The target is a response regulatory domain-containing protein from Flavobacteriales.

Target sequence: MNKEFLNVIVADNDENTLIFFKNILKELKISIKVQCFTNGKDLMRYLNNDDAVVPELVFIKYTIPGKESMECLEEIESNPKFNNMVTVIFSEAIPENEVEDIFVKGANIYMKKPECFEKLKKVLTDIITINWQYHTSGLNIDNFILKV

Starting minibinder: MIKEILKTIIKLLFENPGSGIFFKFPNGSFMVQLEDDKLKVYFKKGSVDEEEMEEFIKEFSELFEEYKKEKQ

Computed backbone of the complex, before any changes:
């Protein structure tokens, strides 16, 4: 796929966090179009719309209100149109069994959200780089496994 | 190449401990997480080709140790 930019969704009820994500993503060398939602219900209403552009990457806060993040993951995992979409669940520190639940529900990445803006910028840069490498290499979830 | 992706993943895990990356295979899946400078690996078993998974984990672990040496 020949990509000129990434479509990224961020879902978090904390508008200050959304502002930080937007500012960080604007500063990256990769062109990024960011769309934000403040609850899981509006997020899934958008994604389930046949006219929606399926993003390459979606960040969902673990404790997003409305529709719970794990319920959002179940819907995403059950729909083949999202097979190439990278799903990141993020939170401050949570118990290991909850991280394992995120894994079982089908997320691709769990991001422990750092408290510092500079660390957040660094981790978001890494996640975007992974996603860009994934989409520009011709890989997808079905062939990511293969012969290393 | 997949090695470039793996190197970026390793950088992320090392620089943001507590984060996790989930690898999904047709025959199984595993999660990699860094806690207290130790690489933790969890498996979700099914009809799994364990040799393919072991080879992948070996390659990933070698890259991780290489990265760790460079940072020390």
């Amino acid at each position: 796929m020949n990509k000129e930019f990434l479509n990224v969704i961020v879902a978090d009820n904390d508008e200050n966090t959304l502002i930080f994500f937007k500012n960080i993503l604007k500063e990256l060398k990769i062109s990024i179009k960011v769309q934000c939602f403040t609850n899981g219900k509006d997020l899934m209403r958008y994604l389930n719309n046949d006219d929606a552009v399926v993003p390459e990457l979606v960040f969902i806060k673990y404790t997003i209100p409305g529709k719970e993040s794990m319920e959002c993951l179940e819907e995403i995992e059950s729909n083949p149109k999202f097979n190439n979409m990278v799903t990141v669940i993020f939170s401050e520190a949570i118990p290991e069994n909850e991280v394992e639940d995120i894994f079982v529900k089908g997320a691709n990445i769990y991001m422990k959200k750092p408290e510092c803006f500079e660390k957040l910028k660094k981790v978001l840069t890494d996640i975007i780089t992974i996603n860009w490498q994934y989409h520009t290499s011709g890989l997808n979830i079905d062939n990511f496994i293969l012969k290393v | 190449m997949i090695k470039e992706i793996l190197k970026t993943i390793i950088k992320l895990l090392f620089e943001n401990p507590g984060s996790g990356i989930f690898f999904k295979f047709p025959n199984g899946s595993f999660m990699v997480q860094l806690e207290d400078d130790k690489l933790k690996v969890y498996f979700k078993k099914g009809s799994v080709d364990e040799e393919e998974m072991e080879e992948f984990i070996k390659e990933f672990s070698e890259l991780f140790e290489e990265y760790k040496k460079e940072k020390q």

Every structure and binding outcome here is a computer prediction rather than a measurement.

The first design mutates the starting binder with I9->Y, S19->E, G20->V and I21->M. Binder I9 and I21 pack against target I130 and I109, S19 hydrogen bonds to the backbone of target K112, and G20 pairs backbone to backbone with target Y110. The predicted interaction suffers badly. No reliable complex emerges, so there are no new contacts to read. Enlarging several interface residues together may crowd the fit, and the starting design remains the incumbent.

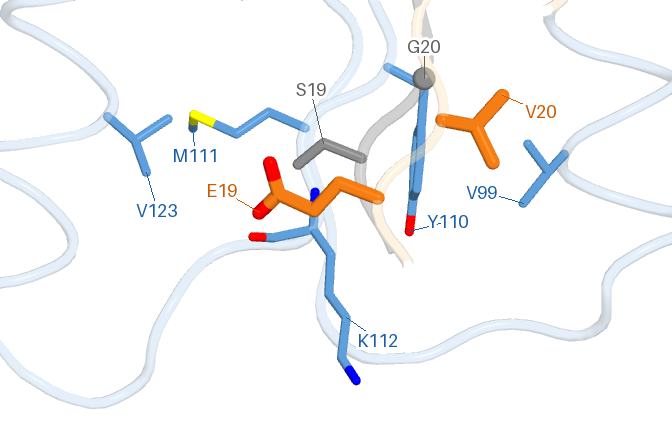
S19->E and G20->V near target Y110, M111 and K112, with old side chains in gray, new ones in orange and target residues in blue. Throughout, dashed lines are the polar contacts of just the one model drawn; the text goes by what most predictions agree on, which may be fewer bonds.

Next come L12->F, N16->A, K24->R and K44->M. On the target, L12 touches V123, D126 and I127, while N16 touches V123 and hydrogen bonds to the K112 backbone. K24 makes a salt bridge with target E77 and a hydrogen bond to the G106 backbone, and K44 lies against target F103. After these mutations, the binder is predicted to bind tighter, and all four carry forward. F12 now reaches target I109, M111 and I130 as well as V123 and I127. A16 keeps only V123, R24 merely grazes the target, and M44 meets target V104. Fuller coverage of the hydrophobic patch by F12 is a plausible reason, though its share cannot be separated.

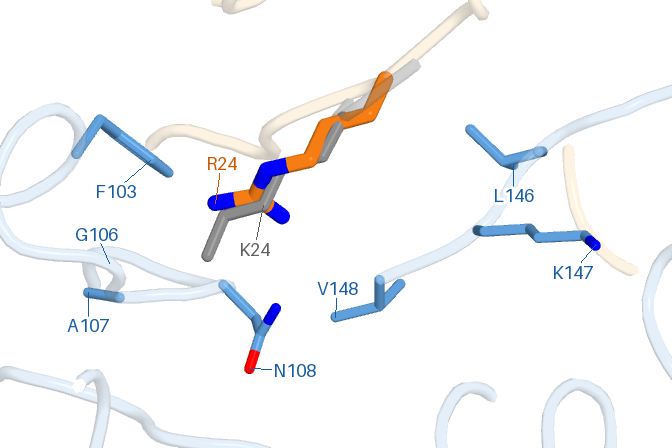
K24->R beside target F103, G106, A107 and N108.

The third design pairs F12->Y, in that hydrophobic patch, with G20->V, at the backbone pairing with target Y110. Computed binding strength shrinks, and the incumbent stays. Y12 hydrogen bonds to the Y110 backbone but loses target M111 and I130, while V20 keeps its pairing and adds packing on target V99 and Y110. The new hydrogen bond may not repay the cost of burying a hydroxyl, or valine may be too bulky.

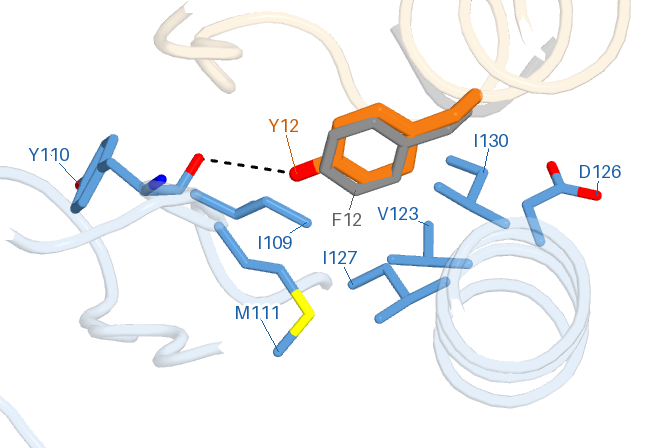
F12->Y among target I109, Y110, M111, I127 and I130.

F12->Y appears again, now with F22->N. Binder F22, on the first strand, packs against target F103 and N108 and pairs with the N108 backbone. This combination is predicted to reduce affinity and is dropped. Y12 makes the same trade as before, and N22 keeps the same partners with a smaller, polar side chain. Two losses involving Y12 cast suspicion on tyrosine, although it is never tested alone.

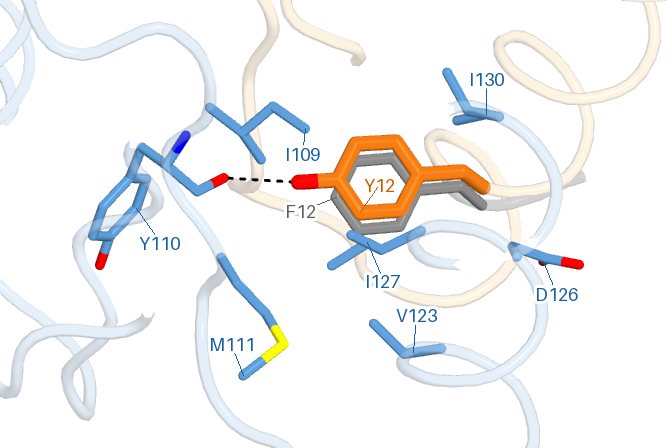
F12->Y with target I109, Y110, V123 and I127.

The same positions then take F12->N and F22->I, replacing the rings that meet target I109 and I127 on one side and F103 on the other. Relative to the incumbent, the modelled interaction is much weaker, with no dependable placement of the binder. Asparagine probably leaves the hydrophobic patch poorly filled, and isoleucine may be a poor substitute for the flat ring at 22.

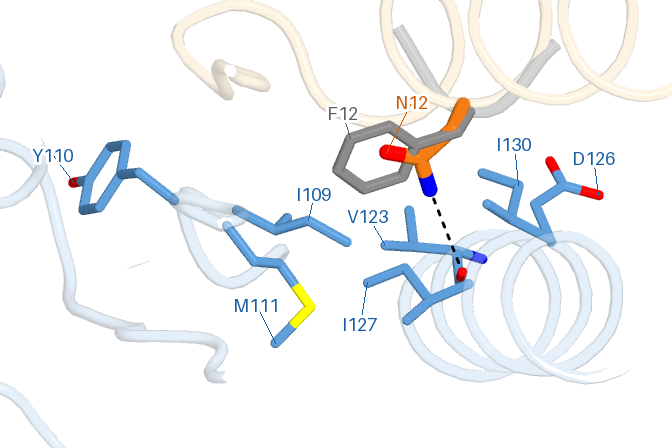
F12->N facing target I109, M111, V123, I127 and I130.

Design six combines F12->Q, R24->K, F25->S and Y42->I. Binder F12 fills the patch, R24 grazes the target around G106, F25 has no stable target partner, and Y42 hydrogen bonds to target E96. Carrying these, the binder is expected to be far weaker than the incumbent, and again its position is unresolved. A polar amide at 12 is the common thread with the previous design, but losing two other aromatics could also disturb the binder's fold.

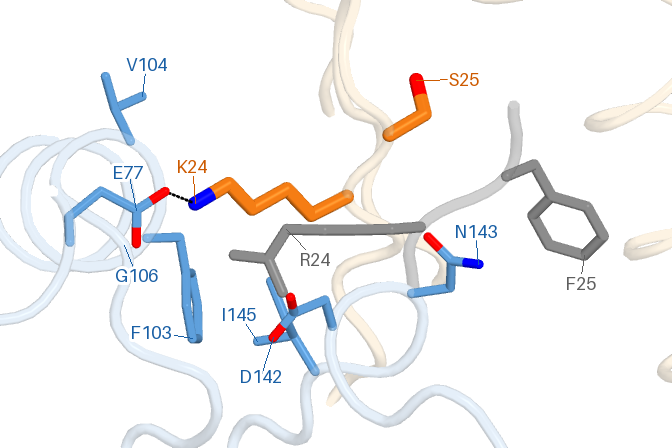
R24->K and F25->S near target E77, F103, G106 and I145.

M1->F and F25->W change the binder's first residue, which rests on target S137, and the strand residue with no stable partner. The predicted interaction suffers, so neither is kept. F1 only brushes S137, and W25 only brushes target I145. The larger rings apparently find little to bury against.

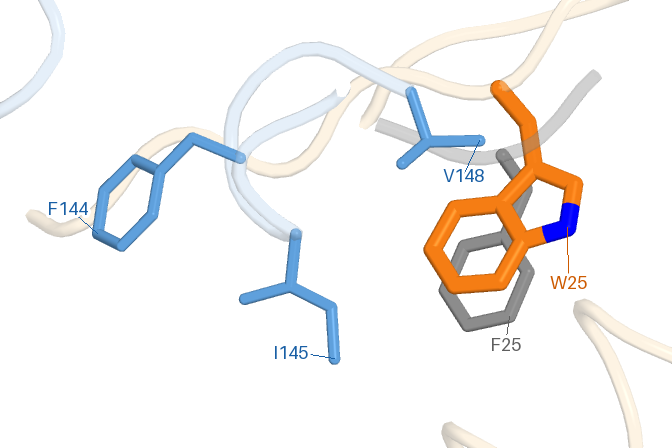
F25->W near target F144, I145 and V148.

The eighth design tries F12->M in the hydrophobic patch and E15->H one helical turn along. Binder E15 touches target K122 but sits near the like charge of target D126. After both mutations, the binder is expected to bind about as before, and the incumbent stands. M12 retains target I109, I127 and I130 but gives up M111 and V123. H15 hydrogen bonds to D126, while binder K11 loses its salt bridge to that residue. Methionine seems tolerable, though a loss at one position could mask a gain at the other.

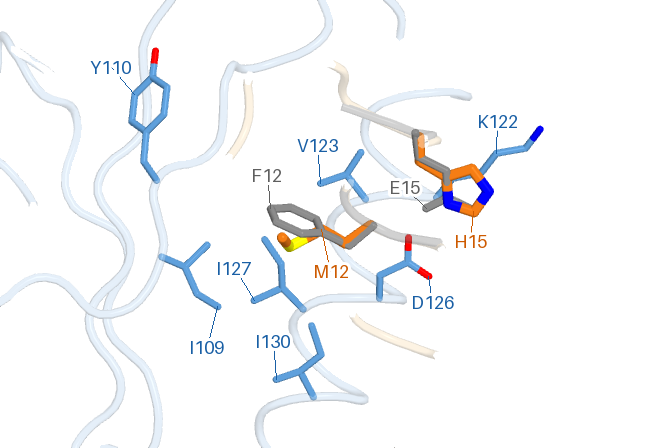
F12->M and E15->H with target I109, K122, D126 and I127.

Next are G20->A and Y42->K. Binder G20 pairs with the target Y110 backbone, and Y42 hydrogen bonds to target E96. Predicted binding strength grows, making this the incumbent. A20 preserves the pairing, and K42 forms a salt bridge with target E100. Binder F22, F25 and M31 also gain contacts with target V99, I145 and E100, respectively. Lysine suits this acidic helix, and alanine may steady the strand with little added bulk, so either could contribute.

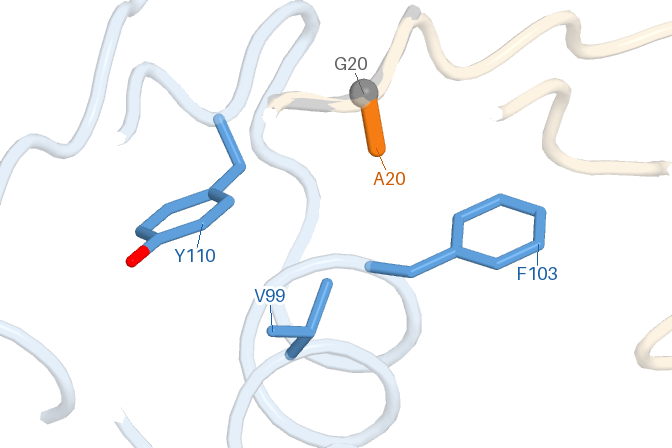
G20->A beside target V99, F103 and Y110.

A20->L and M44->Y follow, with binder A20 paired to target Y110 and M44 lying on target E100 and F103. The pair is computed to lower affinity and is discarded. L20 packs on target V99 and Y110, and Y44 hydrogen bonds to E100, but binder F22 loses target V99 and I102. As with valine earlier, a bulky residue 20 reaches V99 in a design that ranks lower. Here it may be displacing F22.

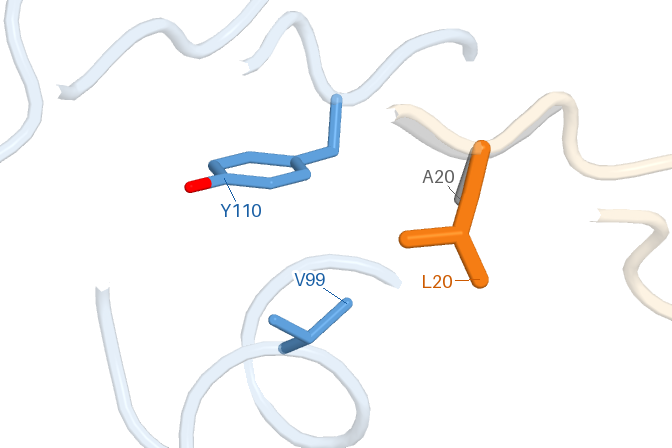
A20->L against target V99 and Y110.

Design eleven combines E15->H with I21->V. Binder E15 is still near the negative charge of target D126, and I21 packs on target I109. Relative to the incumbent, the predicted interaction is stronger, and both mutations are kept. H15 touches target K122 and hydrogen bonds to D126, again at the expense of the binder's K11 salt bridge. V21 only skims target N108 and I109. Relieving the charge repulsion is a reasonable explanation, but H15 brought no net gain alongside M12, so context or V21 may matter.

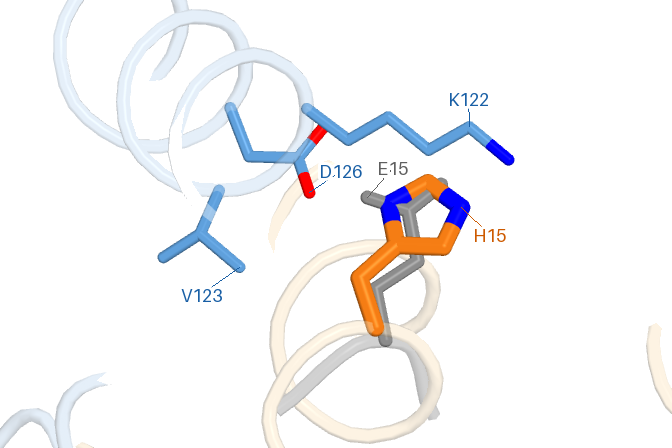
E15->H near target K122, V123 and D126.

Then come I9->T and L63->A. Binder I9 packs on target I130, while L63, in the second helix, makes no lasting target contact. Carrying these, the binder is predicted to be weaker than the incumbent, which stays. T9 hardly reaches I130, and A63 remains out of contact. Threonine likely covers the hydrophobic surface less well, and shortening L63 could loosen the binder's own packing.

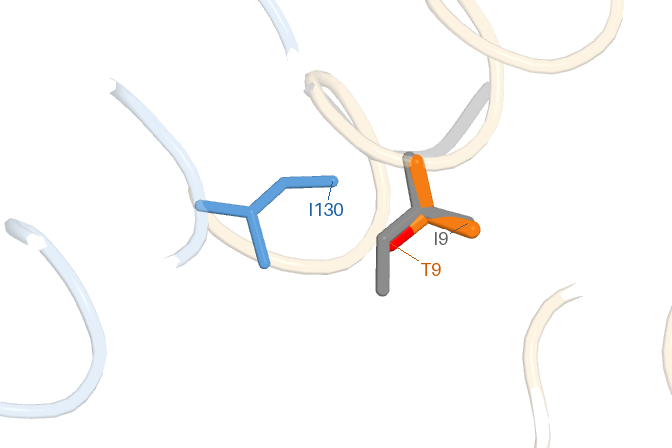
I9->T next to target I130.

E4->D and M31->P alter a residue whose backbone hydrogen bonds to target Q133 and one that packs on target E100 and F103. The modelled interaction suffers, and both are dropped. D4 keeps the hydrogen bond, but P31 loses E100, as does binder M44. Proline is the likelier culprit, since it lacks a backbone NH and tends to distort strands.

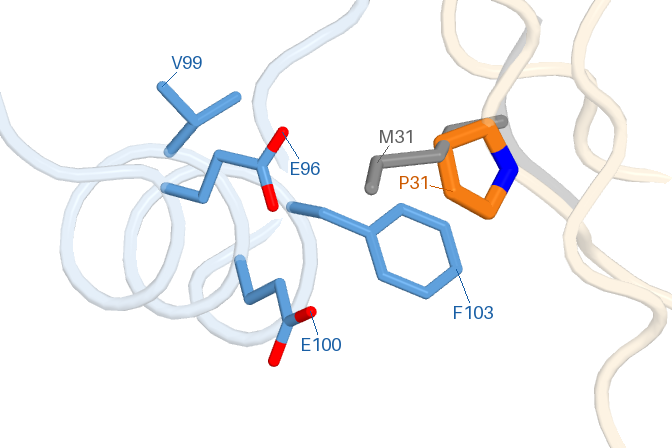
M31->P facing target E96, V99, E100 and F103.

In the next design, I2->F and I5->T change the start of the first helix, where I2 touches target F144 and I5 touches target I130, Q133 and Y134. Afterward the binder is predicted to bind about as well as before, so the incumbent is retained. F2 stays on F144, T5 switches to it, and binder I9 and F23 also pick it up. That repacking may offset what I5 gives up.

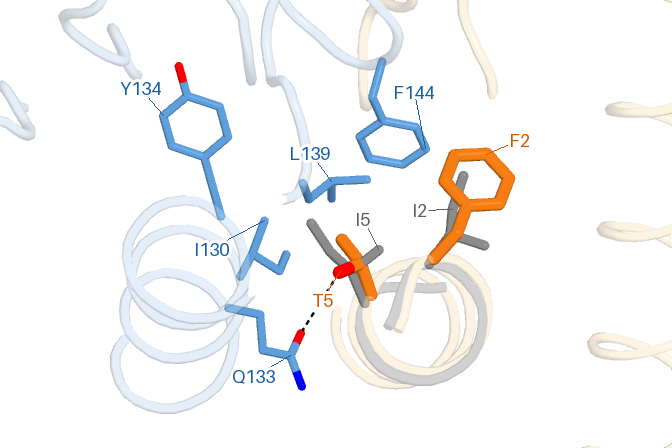
I2->F and I5->T around target I130, Q133, Y134 and F144.

E51->P and E52->G sit in a binder loop with no persistent target contacts. For this variant, predicted binding strength grows, and it becomes the incumbent. Neither new residue engages the target, so the contacts do not explain the gain. A changed loop shape or less negative charge is possible, but speculative.

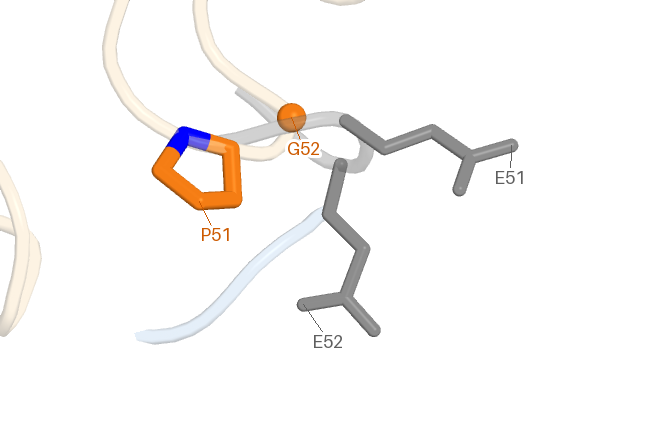
E51->P and E52->G, with no target residue close enough to draw.

A16->L and F56->L change a loop residue resting on target V123 and a second-helix residue that grazes target V148. This variant is predicted to reduce affinity sharply and is not kept. L16 reaches target K112, P114 and K119 as well as V123, but binder S19 loses target M111, and L56 has no stable partner. Leucine may wedge the loop away, or losing F56 may weaken the binder's core.

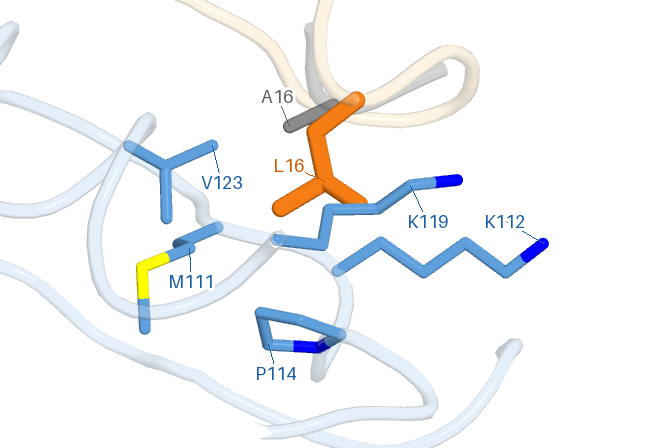
A16->L among target M111, K112, P114, K119 and V123.

The best design overall is therefore the one that adds E51->P and E52->G to L12->F, E15->H, N16->A, G20->A, I21->V, K24->R, Y42->K and K44->M. It is predicted to bind far better than the start, with a confidently modelled interface.

Final sequence: MIKEILKTIIKFLFHAPGSAVFFRFPNGSFMVQLEDDKLKVKFMKGSVDEPGMEEFIKEFSELFEEYKKEKQ

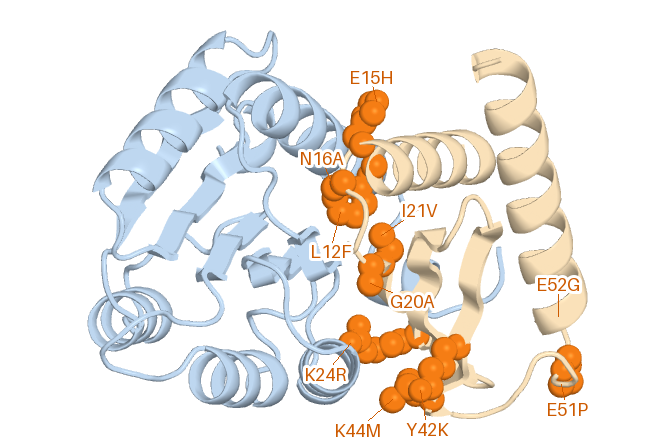
The whole final complex, with the target in pale blue, the binder in pale orange and side chains that differ from the start as orange spheres.

For this target, the predictions favor a large nonpolar side chain at binder 12, preferably phenylalanine, against target I109, M111, V123 and I127, with isoleucine at 9 covering target I130. They favor a strand that pairs with target Y110 and N108, with a small alanine at 20 and phenylalanine at 22 spreading over target V99, I102 and F103. Methionines at 31 and 44 add packing on target F103. The target's acidic residues are matched by binder H15 at D126, K40 at E96 and K42 at E100.

The predictions disfavor designs with polar residues at 9, 12 or 22, bulky aliphatic residues at 16 or 20, proline at 31, or smaller replacements for F56 and L63. Since every mutation arrives with others, these preferences are inferences from combinations.